# Substitutions in a minibinder against a bacterial four-helix bundle protein

Target sequence: MLKKNILYEKTFKFSVRIVKLYKYLIDYRKEYVISKQILRSGTSIGANVKEGIVAQSKRDFLSKMYIALKEASETEYWLELLKETGYIDGKMFNSIIEDCKEISKILCATVRTTKERI

Starting minibinder, 67 residues: MEEIEKILERVKNNPEALRAFLKALRKIEFYYAFKELSNGSLPEDEEEFLEFIQRLVKEAREILAKM

Predicted structure:
């Protein structure tokens, strides 16, 4: 049985990266506040995509994708704040935010494609 | 990895030596954790090594806490 979903795979891998970022922030940078925020928002992207997989209607599916998009936008905000306040450097920031932006592009395309199907 | 575990066994009864060992392990841990986050991944061998170092850090801390 095929259950491959490129959006889910990428968002799950991103969640793993966010958990590792969280551990880095708490263990090595002693940052305990922003780290909790980005952990929640960054892992929620994939959680909402997963809920979309079992959506019972097109409307419910779109709702989950929009929530995932909002969480991706929030995650970008926390990454920018972490970089601006010196908790992560530019290389680490660019690596992680690139993944987040790719996921946002896929989410936008998925929403657009789903709306075009009547 | 086997040789590093042998060092732990030699130092685990000497708090100062164990703290110095832990400090060295933490520097290695930091280097690889930072590399992983910056590059998005580590080669498989380095990934396994980082996990090994993290286990030793945890073990060393547990031993120190009992002293």
């Amino acid at each position: 049985m095929l259950k491959k979903n490129i959006l889910y795979e990428k968002t799950f891998k991103f969640s793993v990266r966010i958990v590792k970022l969280y551990k880095y922030l708490i263990d090595y940078r002693k940052e305990y506040v922003i780290s909790k925020q980005i952990l929640r928002s960054g892992t929620s992207i994939g959680a909402n995509v997963k809920e979309g997989i079992v959506a019972q209607s097109k409307r419910d599916f779109l709702s989950k994708m929009y929530i995932a998009l909002k969480e991706a936008s929030e995650t970008e905000y926390w990454l920018e704040l972490l970089k601006e306040t010196g908790y992560i450097d530019g290389k680490m920031f660019n690596s992680i935010i690139e993944d987040c932006k790719e996921i946002s592009k896929i989410l936008c395309a998925t929403v657009r494609t789903t709306k075009e199907r009547i | 990895m086997e040789e590093i575990e042998k060092i732990l066994e030699r130092v685990k009864n000497n708090p100062e030596a164990l703290r110095a060992f832990l400090k060295a392990l933490r520097k290695i841990e930091f280097y690889y954790a930072f590399k992983e986050l910056s590059n998005g991944s580590l080669p498989e061998d380095e990934e396994e090594f980082l996990e090994f170092i993290q286990r030793l850090v945890k073990e060393a801390r547990e031993i120190l806490a009992k002293m």

The site on the four-helix bundle protein had two neighboring parts. One target helix presented Arg17, Lys20, Leu21, Tyr24, Asp27 and Tyr28, while a loop and a later helix supplied Asp89, Lys91 and Met92. The binder addressed both with its second helix, where every substitution lay unless noted otherwise.

All structures and effects on binding were computed rather than measured, with a model scoring each interface. Each step was built on, and compared with, the best design up to that point, called the baseline.

## Step 1: E29D

Shortening the binder's Glu29 to aspartate sent computed binding down. The glutamate had rested against target Tyr28 and hydrogen-bonded to it. The aspartate variant kept the charge but could not be placed reliably on the target, so its contacts offered no explanation. The starting design remained the baseline.

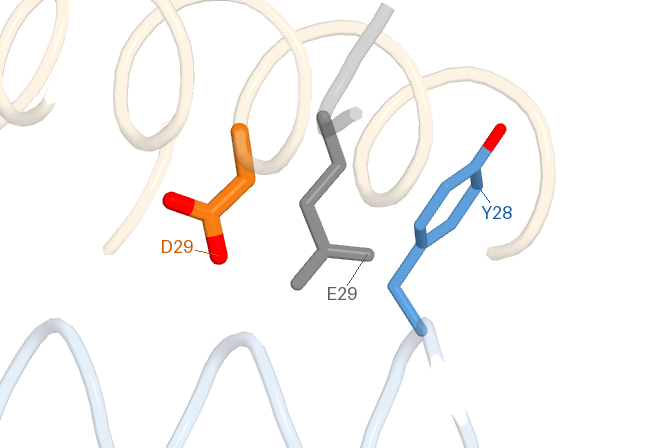
E29D beside target Tyr28, with the old side chain in gray, the new one in orange and the target in blue. Dashes in these pictures mark polar contacts in a single prediction; the text follows the consensus of the predictions, so the two can differ.

## Step 2: R26N and F30V

Together, R26N and F30V scored level with the baseline and were not kept. Binder Arg26 had touched target Tyr28 and hydrogen-bonded to the backbone of target Asp27, whereas asparagine made no lasting contact. Binder Phe30 had reached target Tyr24 and Tyr28, and the smaller valine reached only Tyr28. The lost contacts may have mattered little, unless the substitutions offset each other.

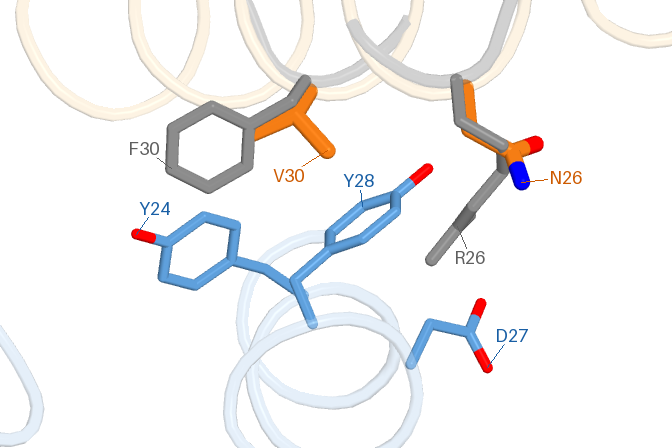
R26N and F30V with target Tyr24, Asp27 and Tyr28.

## Step 3: E29W and L37Q

The combination of E29W and L37Q was far inferior by the score and was discarded. Binder Leu37 had nestled among target Lys20, Leu21, Tyr24 and Met92, with its backbone hydrogen-bonded to target Arg17. The variant had no dependable bound arrangement. A polar amide probably suited those largely nonpolar surroundings poorly, although the bulky tryptophan replacing Glu29 could also have contributed.

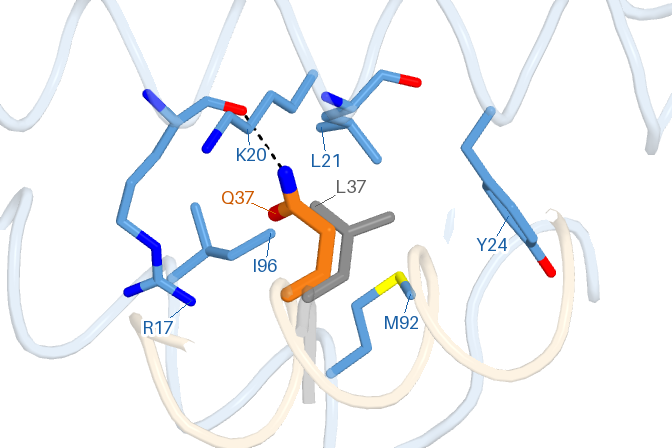
L37Q among target Arg17, Lys20, Leu21, Tyr24, Met92 and Ile96.

## Step 4: F34E

With F34E, computed binding went up, and the variant became the baseline. Binder Phe34 had lain against target Tyr24, Asp89 and Met92. Glutamate stayed in contact with Tyr24 and Met92, left Asp89 and added a hydrogen bond to Tyr24. A tyrosine offers a hydroxyl as well as a ring, and pairing with that hydroxyl may have been worth more here than aromatic bulk.

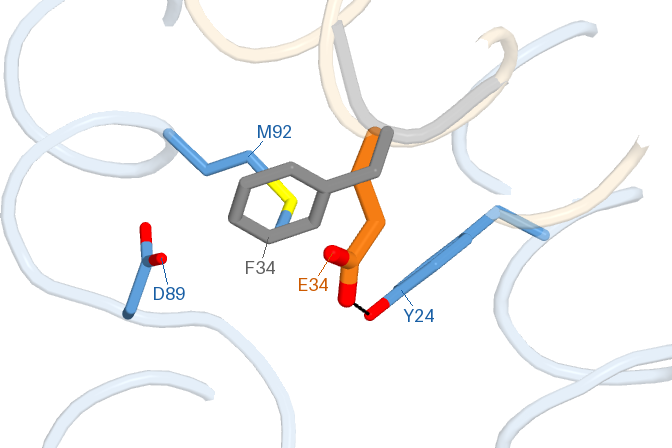
F34E with target Tyr24, Asp89 and Met92.

## Step 5: F30K and S38R

The pair F30K and S38R scored above the baseline, and both were carried forward. Binder Ser38 had touched target Lys91 and made a backbone hydrogen bond to target Ser95. Arginine preserved these contacts, reached target Met92 and formed a salt bridge with Asp89 in the target's loop.

Binder Lys30 kept the phenylalanine's contact with target Tyr28 but not with Tyr24. Elsewhere, binder Arg26 lost its bond to target Asp27, and binder Leu37 its contact with target Lys20. The salt bridge was a plausible source of the gain, but neither substitution was made alone.

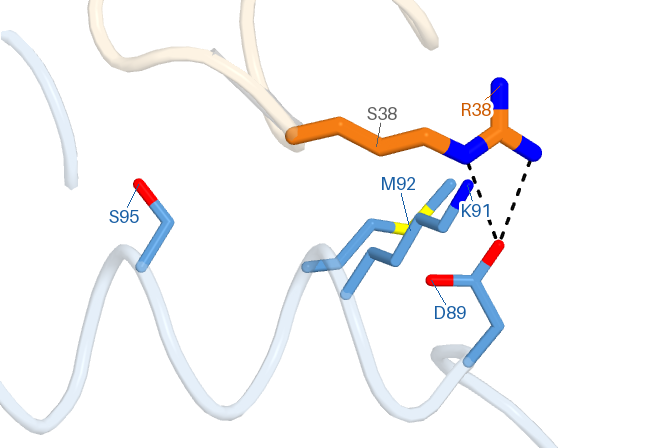
S38R with target Asp89, Lys91, Met92 and Ser95.

## Step 6: R38F

Computed binding went down sharply with R38F, so arginine stayed. Binder Arg38 had paired with target Asp89 while lying along target Lys91 and Met92. Phenylalanine has neither a charge nor a side-chain donor to offer a carboxylate, which may have been the problem, but the modelled complex was too uncertain to show its contacts.

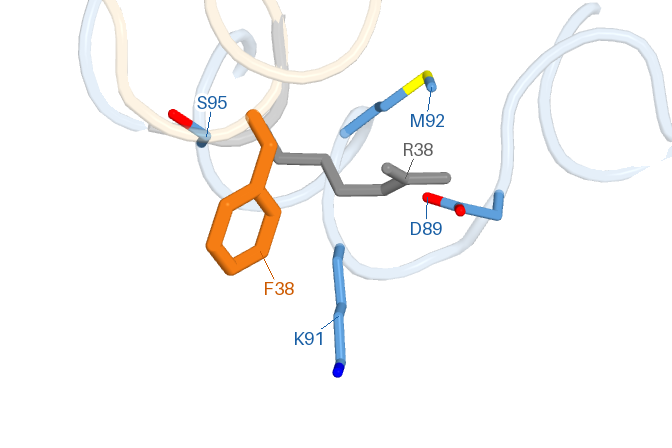
R38F near target Asp89, Lys91, Met92 and Ser95.

## Step 7: R38Y

Tyrosine at the same position, R38Y, was inferior by the score and was set aside. Binder Tyr38 retained the contacts with target Lys91, Met92 and Ser95, and it both touched and hydrogen-bonded to target Asp89. That neutral bond seemed only a partial replacement for the salt bridge, which would fit a smaller loss than phenylalanine caused.

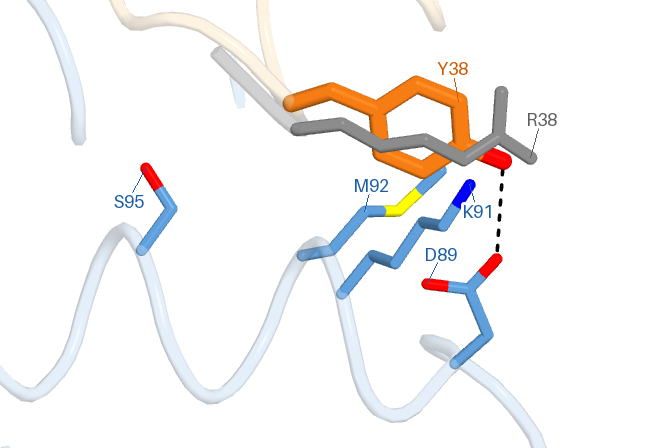
R38Y alongside target Asp89, Lys91, Met92 and Ser95.

## Step 8: E34Y and G40Y

A variant carrying E34Y and the loop substitution G40Y scored below the baseline and was dropped. Binder Tyr34 still touched target Met92, but its hydrogen bond went to target Asp89 instead of Tyr24. Binder Gly40 had only grazed target Arg17 and Ser95, whereas tyrosine lay against target Arg17 and Asp99.

Binder Leu37 regained contact with target Lys20, but binder Arg38 lost its salt bridge and sat near the similarly charged target Lys91. The new contacts may have displaced more useful ones, though the cost could not be assigned to either tyrosine.

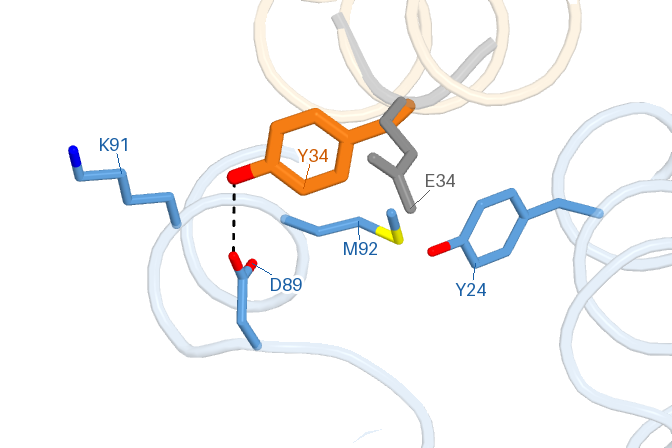
E34Y with target Tyr24, Asp89, Lys91 and Met92.

## Step 9: A33M

A33M was expected to enhance affinity and joined the baseline. By this stage, binder Ala33 had no consistent contact with the target. The longer, flexible methionine reached target Lys23, Tyr24 and Tyr28, probably covering surface that a methyl group had left open. Binder Arg26 also recovered its hydrogen bond to the backbone of target Asp27 and gained one from its own backbone to target Tyr28.

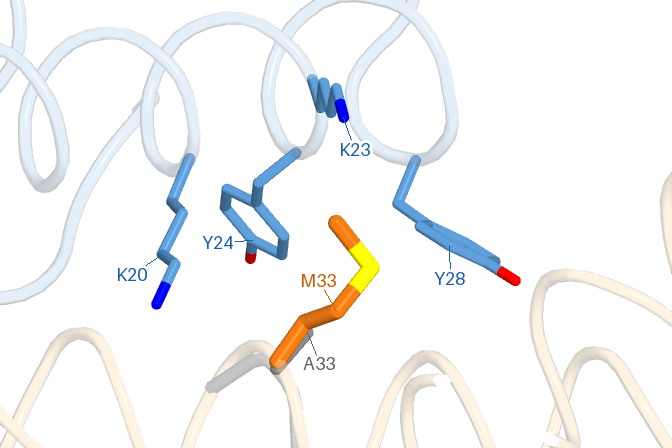
A33M with target Lys20, Lys23, Tyr24 and Tyr28.

## Step 10: E34I and L37K

Introducing E34I with L37K drove computed binding far down, and neither was retained. No trustworthy bound structure emerged. Isoleucine could not reproduce the hydrogen bond from binder Glu34 to target Tyr24, and lysine would bring a charge to where binder Leu37 had met target Leu21, Tyr24 and Met92. Either change, or both, could have caused the loss.

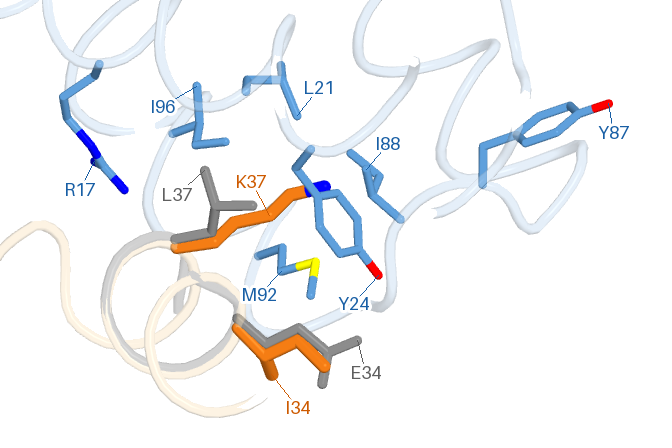
L37K and E34I laid onto the earlier design's pose, with target Arg17, Leu21, Tyr24, Tyr87, Ile88, Met92 and Ile96.

## Step 11: K30W

K30W was expected to reduce affinity, so lysine remained. Both side chains touched target Tyr28. With tryptophan present, however, binder Arg26 lost its packing and backbone hydrogen bond with that tyrosine, and binder Glu29 lost its hydrogen bond to it. The large ring apparently disturbed its neighbors without finding a new partner.

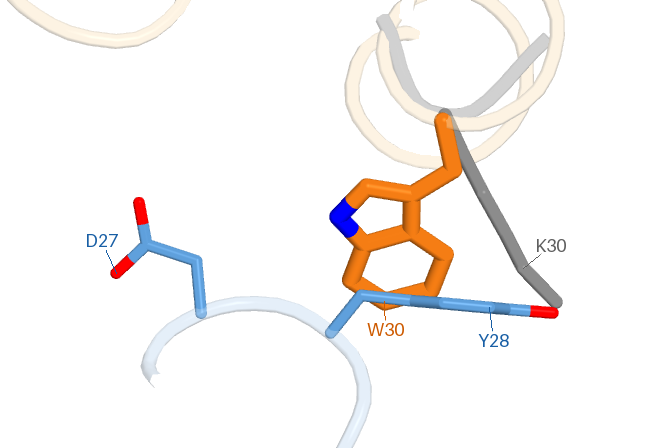
K30W beside target Asp27 and Tyr28.

## Step 12: R38D

The charge reversal R38D scored below the baseline and was rejected. Binder Asp38 kept the contact with target Lys91 and the backbone bond to target Ser95, but no longer reached target Met92. In place of the salt bridge, a negative charge now sat near target Asp89. These changes likely outweighed a restored contact between binder Leu37 and target Lys20.

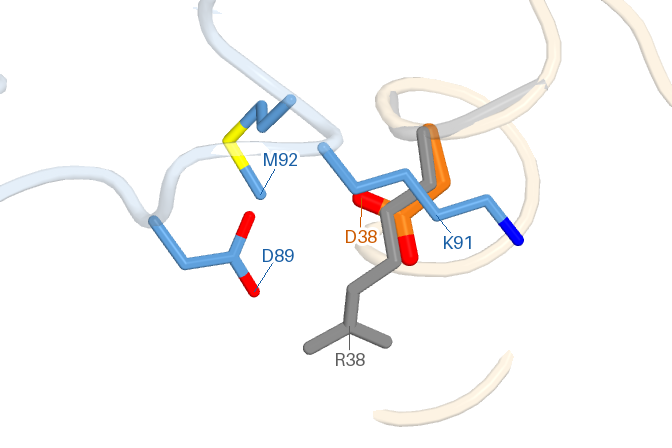
R38D with target Asp89, Lys91 and Met92.

## Step 13: L37F

By the score, L37F was far inferior, and the baseline stood. Phenylalanine kept leucine's contacts with target Arg17, Leu21, Tyr24 and Met92, and added packing against target Lys20 and a backbone hydrogen bond to target Ser95. Meanwhile, binder Met33 lost its packing against target Lys23, as did binder Glu36 against target Lys20. The ring may have shifted the helix, but the contacts did not explain so large a drop.

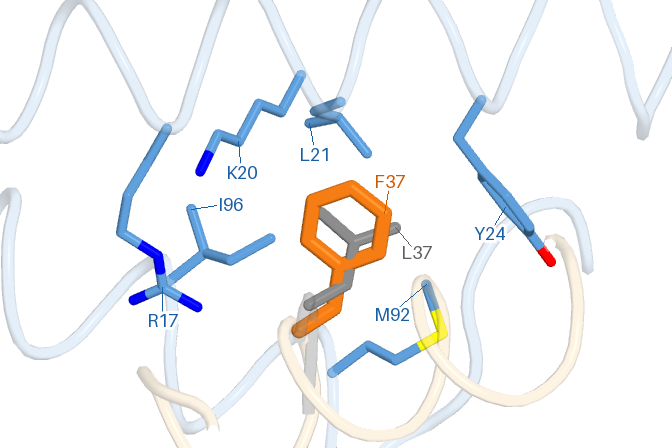
L37F among target Arg17, Lys20, Leu21, Tyr24, Met92 and Ile96.

## Step 14: L37A

Trimming the same residue with L37A was expected to reduce affinity greatly, and leucine was kept. The variant's position on the target was left uncertain. Alanine was presumably too short to fill the space between target Leu21, Tyr24 and Met92. Taken with the phenylalanine result, this suggested that size and shape mattered here as well as nonpolar character.

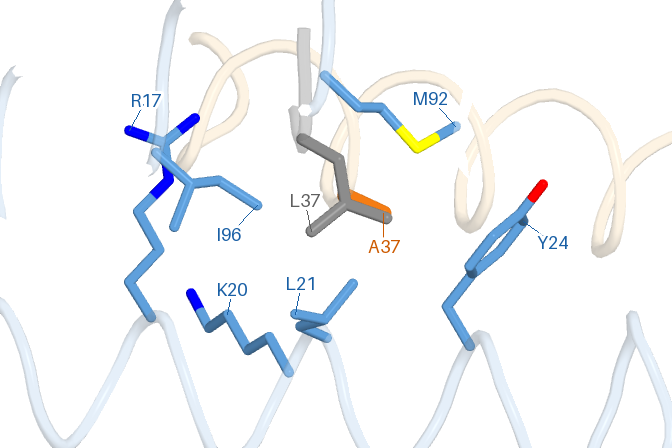
L37A with target Arg17, Lys20, Leu21, Tyr24, Met92 and Ile96.

## Step 15: E29A

E29A left computed binding essentially unchanged and was not adopted. Binder Glu29 had touched and hydrogen-bonded to target Tyr28, but also lay near the negative charge of target Asp27. Alanine only brushed Tyr28, so relief from repulsion may have balanced the lost bond. Because alanine was tolerated, shorter reach alone seemed unlikely to explain the earlier aspartate result, although the baselines differed.

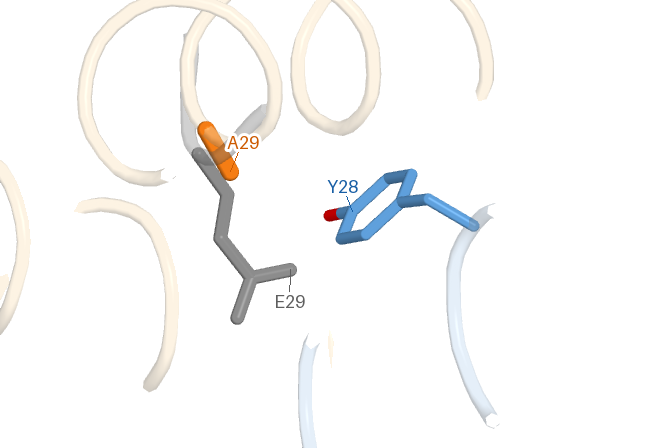
E29A beside target Tyr28.

## Step 16: E36W

E36W scored far below the baseline and was not carried forward. Binder Glu36 had lain against target Lys20 and formed a salt bridge with it. Tryptophan kept the contact without the charge pairing. Binder Met33 also parted from target Lys23 and Tyr24, and binder Arg26 lost its backbone bond to target Tyr28. Both the missing charge and the added bulk may have contributed.

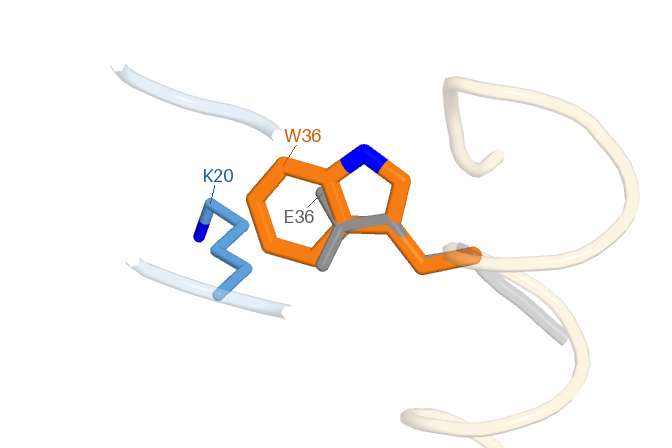
E36W beside target Lys20.

## The final design

The best design was the baseline set in step 9, which combined F30K, A33M, F34E and S38R. It scored far above the start, and its interface was predicted with confidence.

Final sequence: MEEIEKILERVKNNPEALRAFLKALRKIEKYYMEKELRNGSLPEDEEEFLEFIQRLVKEAREILAKM

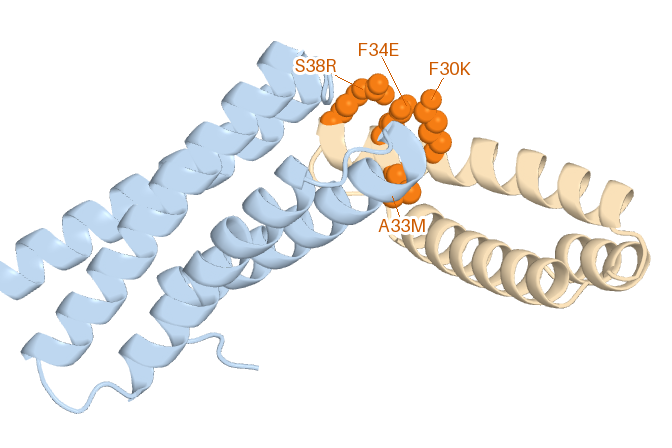
The whole final complex, with the target in pale blue, the binder in pale orange and the side chains changed by F30K, A33M, F34E and S38R as orange spheres.

## What this target wants from a binder

The predictions favored a helix with a closely fitted nonpolar center. That meant leucine at binder position 37, against target Leu21, Tyr24 and Met92, and methionine at position 33, across target Lys23, Tyr24 and Tyr28. Around this center they favored matched polar partners: binder Glu34 for target Tyr24, binder Glu36 for target Lys20, and binder Arg38 for target Asp89.

Binder positions 26, 29 and 30, near target Tyr28, tolerated some smaller side chains, although aspartate at 29 and tryptophan at 30 lowered computed binding. The predictions argued most strongly against phenylalanine or alanine at 37, tryptophan at 36 and phenylalanine at 38, and also disfavored tyrosine or aspartate at 38. Polar or charged side chains at 37 looked worth avoiding too, though they were tried only alongside other substitutions.